# A nanobody at the phenylalanine loop of MraZ

A phenylalanine projects from a short loop of the transcriptional regulator MraZ from Acetobacteraceae, at a site flanked by helices. This review follows a nanobody designed against that site. Every structure and binding verdict here came from computation, and none from experiment.

Target sequence: MTQFLGTHKGKLDKKGRISVPAQFRAVLEALGTADIVLFPSFRHPCIEAWPAPAFAALSAGHTRLDVFSDASDNLAAALFATAHPARPDGEGRLVLPEDLVAEAGLSEAVSFIGANQCFQIWDTERALAHIRDARARARDFRLTLPSPGRSDGEAR

Starting nanobody: QVQLQESGGGLVQAGGSLRLSCTASGRTDEIAAMGWFRQAPGKDREFVAAINWVTGYTDNAGSVKGRFTISRDNAKNTVYLQMNSLKPEDTAVYYCAASTYYYLRIEELYAYWGQGTQVTVSS

In silico complex, binder last:
């Protein structure tokens, strides 16, 4: 499994450490890396956690990510200045910088949300509200996943 | 659409204090950050202070550190800038701004701007 999926509850200890969920550590192993880049989310009140290769691809501008497609050079520079390289220890624990914890409003109860190529670290109450809001919006708009091999051939 | 209304500017002697207010109206449910920028005559507009609307985290420019305090009242959709120990170099037009993004210092991410309020600090 090379995708970060699902929501996992955890705790932030008094030393600023979290335990990366076993399922997410397995994804890092399948990707062949233990190196993570942490940074404050552009769009959400959370910490973004990206495998180092995925962050390199993001920062190189090879994808149409909203962070770089709508951003000035100042936004890119701010991202690099706030990015924190990290690696889980032998017990799967990760130290979160105090500034990131404060910016994301994290307390003792945290949740990990899988976001395919990366995962996010949230305050648990905000994570639950975010998921409820996302489900409500999806139901209201009847979101449809793309069908392979049929509609992708039409440019319009 | 978000509209921003500033108040509280004026003339004050050096060492004095002022409190600026900015109230947001309209589609305020998407606001992620509110803050203050200022522009002195002949200079570029610069970041002063901002607050993460959801978490309450604040960030202040180094030039105002320890003198200015940003705060919020979410029930009133209002942000405040308490300016203490004012200096003549604080003289500027102060602009309230709002963003739907959580990066506080990036001026280009602020889509909504007030008309500005003049602050003049006399020696």
């Amino acid at each position: 499994m090379t995708q970060f999926l699902g929501t996992h509850k955890g705790k932030l200890d008094k030393k600023g450490r979290i335990s990366v969920p076993a399922q997410f550590r397995a994804v890092l192993e399948a990707l062949g890396t233990a190196d993570i880049v942490l940074f404050p989310s552009f769009r959400h009140p959370c910490i973004e956690a990206w495998p180092a290769p995925a962050f390199a691809a993001l920062s190189a501008g090879h994808t149409r990510l909203d962070v770089f497609s709508d951003a000035s050079d100042n936004l890119a520079a701010a991202l690099f200045a706030t990015a924190h390289p990290a690696r889980p220890d032998g017990e799967g624990r990760l130290v979160l910088p105090e500034d990131l914890v404060a910016e994301a409003g994290l307390s003792e109860a945290v949740s990990f949300i899988g976001a395919n190529q990366c995962f996010q670290i949230w305050d648990t109450e905000r994570a639950l509200a975010h998921i409820r809001d996302a489900r409500a919006r999806a139901r209201d708009f009847r979101l449809t996943l793309p069908s392979p091999g049929r509609s992708d051939g039409e440019a319009r | 659409q978000v509209q921003l209304q500033e108040s509280g500017g004026g003339l004050v002697q050096a060492g004095g204090s002022l409190r600026l207010s900015c109230t947001a109206s309209g589609r305020t449910d998407e606001i992620a950050a509110m803050g203050w920028f200022r522009q002195a005559p002949g200079k570029d507009r610069e970041f002063v202070a901002a607050i993460n609307w959801v978490t309450g985290y604040t960030d202040n420019a180094g030039s105002v550190k320890g003198r200015f305090t940003i705060s919020r009242d979410n029930a009133k959709n209002t942000v405040y800038l308490q300016m203490n120990s004012l200096k003549p170099e604080d003289t500027a037009v102060y602009y309230c701004a709002a963003s739907t993004y959580y990066y506080l210092r990036i001026e280009e991410l602020y889509a909504y701007w007030g008309q500005g309020t003049q602050v003049t600090v006399s020696s």

Numbering runs sequentially along each chain rather than by an antibody scheme. In the starting model, the nanobody's CDR3 surrounded that phenylalanine, target F42, with Y101, Y102, Y103 and L109, while its CDR2 lay against target P45, A102 to G105 and R126. Each variant was built on the best design so far, called the reference, and judged against it. All swaps were in the binder.

## CDR2 and the CDR3 tyrosines

The predicted binding outcome for Y57R + I106N, against the starting design, was a large loss. In CDR2, Y57 had rested against target A102 and E103, while I106 in CDR3 had touched target N74, L75 and A78. The variant could not be placed reliably on the target. Both swaps made a packing side chain more polar, which may have cost more than an arginine near a glutamate could repay.

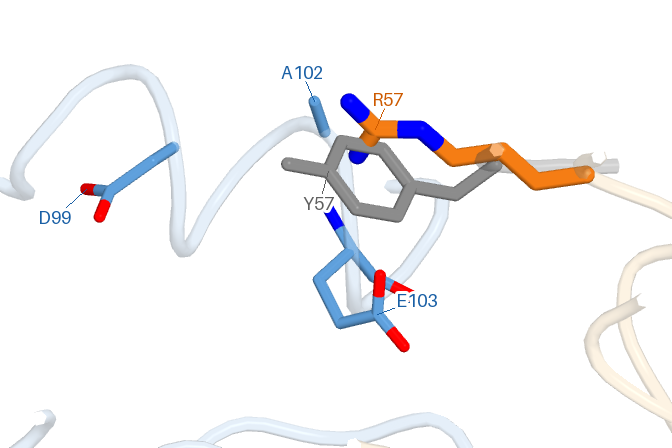
Y57R near target D99, A102 and E103, with the old side chain gray, the new one orange and target residues blue. The close-ups each come from a single predicted structure, whose polar contacts are dashed; a bond that most other predictions lack is treated as absent in the text.

The Y101W + Y102G variant was predicted to leave the binder far less able to bind. Y101 had covered target F42 and R43. Y102 had lain along target F42 through P45, with a hydrogen bond between its backbone and that of F42. No dependable complex emerged. Glycine removes a ring and loosens the backbone, a plausible cause, though the bulkier tryptophan may have contributed.

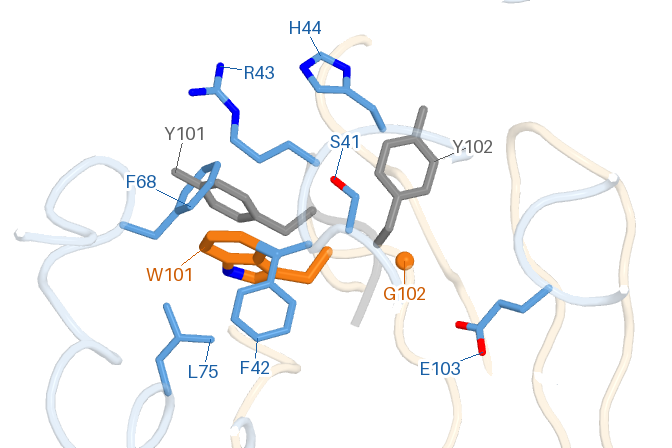
Y101W + Y102G with target S41, F42, R43 and H44 among the residues drawn.

Predicted affinity following V54Y + Y101L turned out much lower. V54 in CDR2 had sat against target P45 and R126, and the variant's position on the target was uncertain. Tyrosine may have been too large there, or leucine a poor substitute for the ring over target F42 and R43.

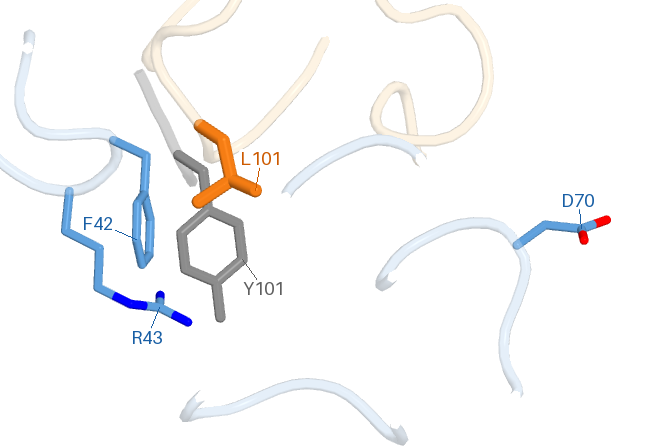
Y101L beside target F42, R43 and D70.

For N52R alone, the computed outcome was a large loss. N52 in CDR2 had only grazed target E103, yet arginine left no credible binding arrangement. So faint a contact does not explain the result, although a long charged side chain may not have fitted.

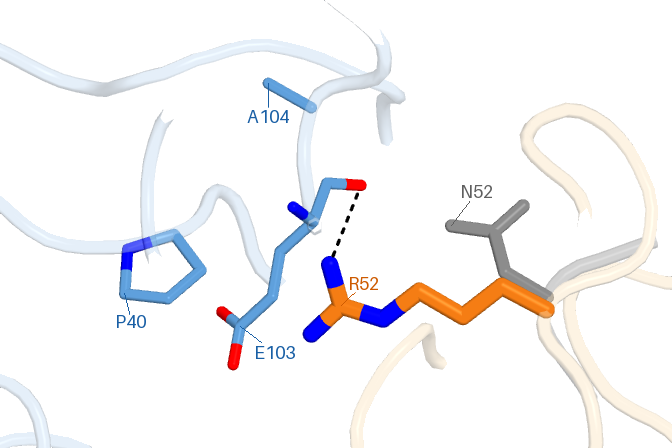
N52R near target P40, E103 and A104.

## CDR3 between the loop and the neighboring helix

The Y103R + R105G variant was expected to leave the binder better able to bind. Y103 had hydrogen-bonded to the backbone of target P40 and touched P40, F42 and L75. Arginine kept the packing against P40 and F42, reached target T82, and hydrogen-bonded to T82 and the backbone of A78. Its long stem and several donor groups seemed suited to bridging loop and helix. Binder position 105 made no lasting contact either way, but glycine could have altered the loop's shape, so the credit could not be divided. Both swaps entered the reference.

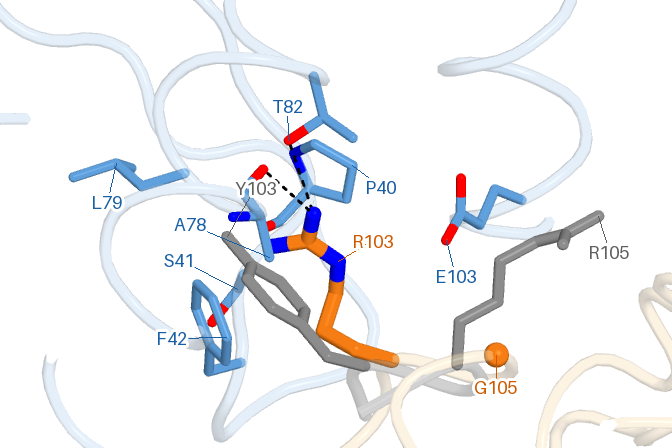
Y103R + R105G with target P40, F42, A78 and T82 among the residues drawn.

Modelled affinity after T100V + Y102W was far lower. Binder T100 had held no persistent contact, whereas Y102 had fitted along target F42 through P45. The variant had no trustworthy placement. Tryptophan may have crowded that stretch, though valine also removed a hydroxyl from CDR3.

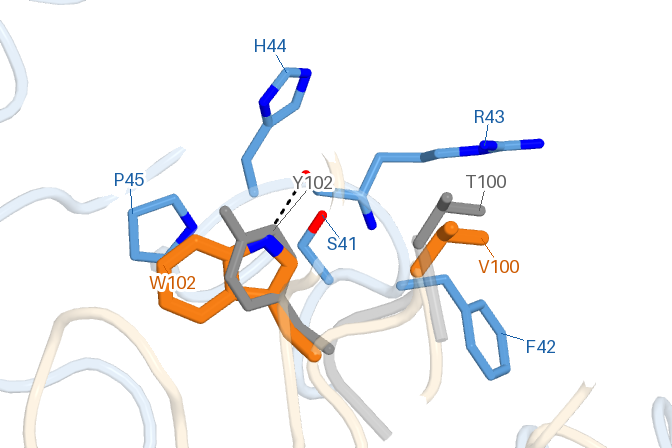
Y102W + T100V beside target S41 through P45.

Y102W + L109W was also predicted to be a large loss. Binder L109 had touched target F42 and L75, close to where Y102 held the loop, and the model could not settle on a complex. Two larger rings may have overfilled the space around F42. Y102W was the common factor with the previous variant, but it was not tested alone.

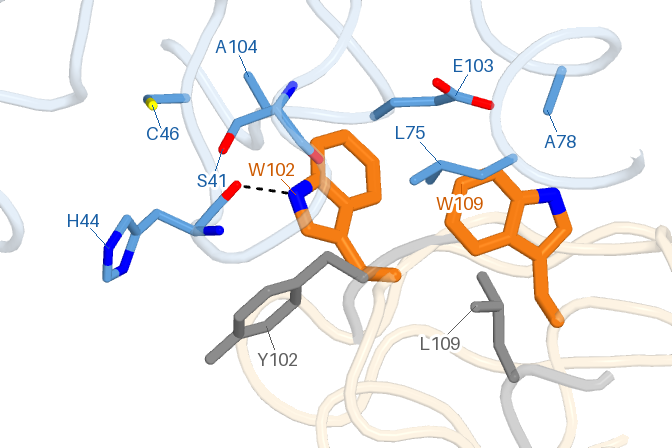
Y102W + L109W with target S41, H44, L75 and A78 among the residues drawn.

The Y102G + R103L variant was computed to be far less able to bind, and its placement was unreliable. It gave up both the ring along the target loop and the arginine's hydrogen bonds to target A78 and T82. Either loss could have been enough.

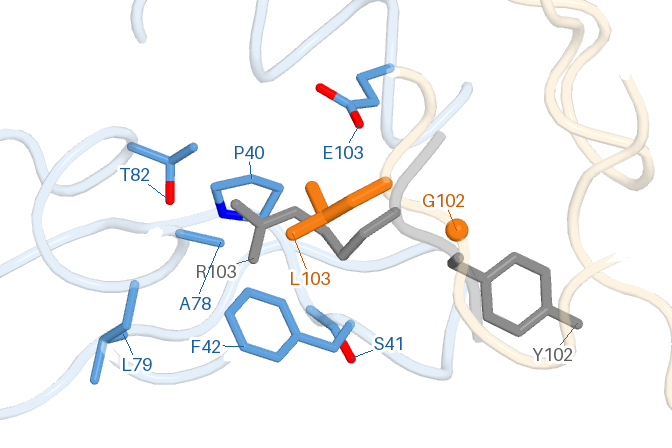
R103L + Y102G with target P40, F42, A78 and T82 among the residues drawn.

Predicted affinity following Y101N + Y102D fell sharply. The two tyrosines had together covered target F42 through P45, and no convincing complex formed without them. Aspartate might seem a good partner for target R43, but short polar side chains probably could not replace that aromatic surface.

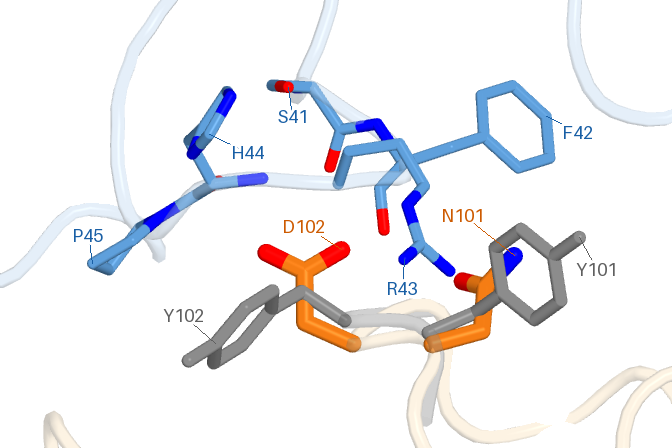
Y101N + Y102D, laid onto the earlier design's pose, beside target S41 through P45.

The modelled outcome for R103K was a large loss. Lysine touched only target F42, giving up the packing against P40 and T82 and the hydrogen bonds to A78 and T82. Binder L109 also lost contact with F42. Because the charge was unchanged, this single swap suggested that arginine's flat guanidinium group, able to donate hydrogen bonds in several directions, was what suited the site.

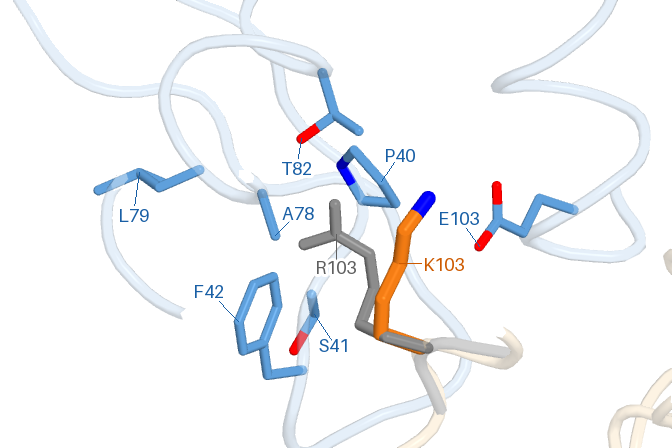
R103K with target P40, F42, A78 and T82 among the residues drawn.

## CDR3 from target E103 to target N74

L104Y was predicted to leave the binder better able to bind. The leucine had made no sustained contact, whereas tyrosine lay against target E103 and hydrogen-bonded to it. Its longer reach and polar tip likely outweighed two lost contacts, binder R103 against target T82 and binder L109 against target F42. The reference now included Y104.

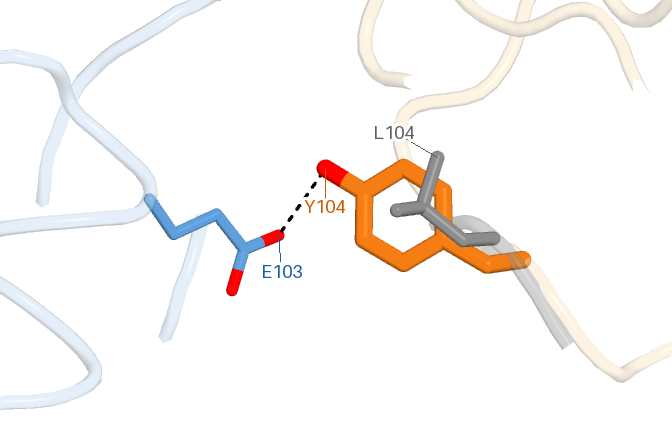
L104Y beside target E103.

Computed affinity after Y101L + R103L turned out lower. L101 kept target R43 but lost F42. L103 touched only F42, without the arginine's hydrogen bonds to target T82 and the P40 backbone, and binder I106 lost target A78. Leucine apparently preserved some packing at both positions, but it could not supply the polar links.

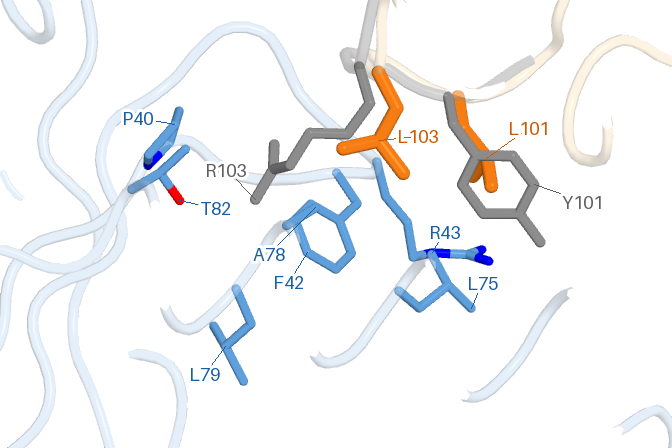
R103L + Y101L with target P40, F42, R43 and T82 among the residues drawn.

The predicted outcome for A33V + E108D was a gain. Binder E108 had by now only brushed target N74. The shorter aspartate sat against N74 and hydrogen-bonded to it, despite lying near the like charge of target D70. Binder I106 gained target A77, while R103 lost its bond to target T82 and L109 lost target L75. Position 33 in CDR1 had no stable target contact before or after. Aspartate offered the more visible explanation, but an indirect effect of valine remained possible, and both were carried forward.

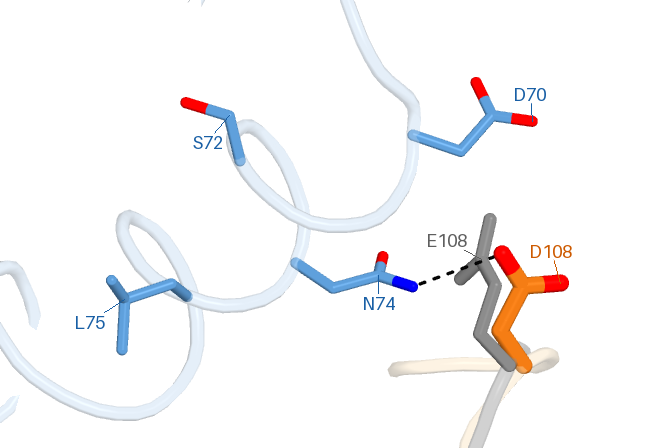
E108D near target D70, S72, N74 and L75.

The I106L variant was expected to bind about as well as the reference. Leucine kept target A77 and A78 but lost N74, and binder D108 no longer lay close to target D70. These small changes may have cancelled out. The reference kept isoleucine.

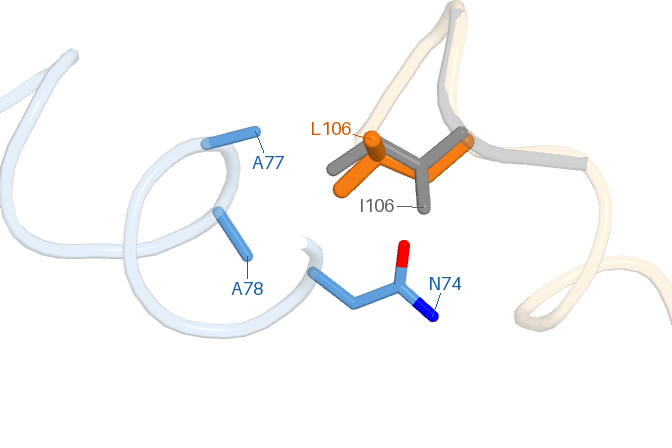
I106L against target N74, A77 and A78.

Predicted affinity following Y104L + D108E was lower. Restoring the original residues left L104 scarcely in reach of target E103 and E108 without a lasting partner. Binder T100 lost the hydrogen bonds it had been making to target R43, and binder R103 lost its bond to the target A78 backbone. The result supported Y104 and D108 as a pair without separating them, and both stayed.

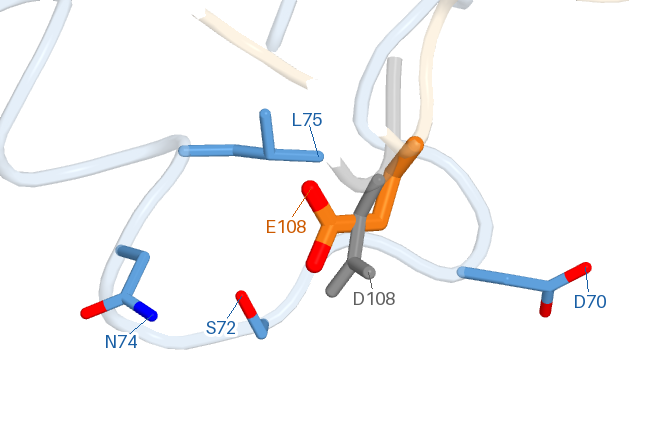
D108E near target D70, S72, N74 and L75.

## The whole interface

The best design was A33V + Y103R + L104Y + R105G + E108D. It was predicted to bind far better than the start, with a confidently modelled interface.

Final nanobody: QVQLQESGGGLVQAGGSLRLSCTASGRTDEIAVMGWFRQAPGKDREFVAAINWVTGYTDNAGSVKGRFTISRDNAKNTVYLQMNSLKPEDTAVYYCAASTYYRYGIEDLYAYWGQGTQVTVSS

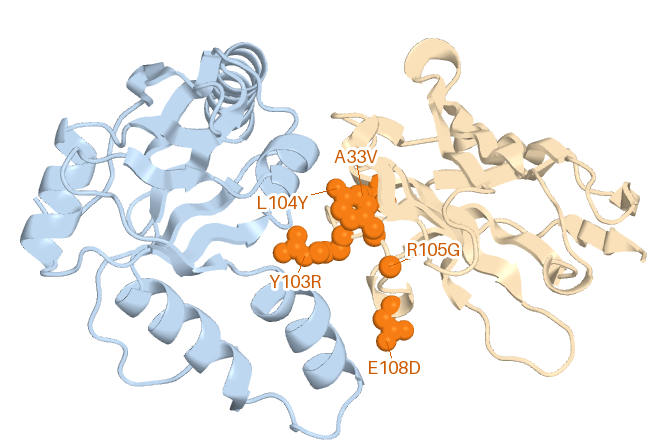
The final complex, with the target pale blue, the binder pale orange and side chains that differ from the start as orange spheres.

The predictions favored tyrosines at binder 101 and 102 over the target's F42 loop, with T100 hydrogen-bonding to target R43. At binder 103 they favored arginine, which in the final model bonded to the backbones of target P40, S41 and A78. They also favored tyrosine at 104 for target E103, isoleucine or leucine at 106 for target A77 and A78, and, less certainly, aspartate at 108 for target N74. In CDR2, V54, T55 and Y57 held their starting contacts, including T55's bond to the target E103 backbone.

The models argued against lysine at binder 103 and arginine at 52. Every variant that replaced Y101 or Y102, or put leucine at 103, was also predicted to bind worse, though each carried a second swap. On that evidence, the predictions favored keeping those rings and adding hydrogen bonds around them.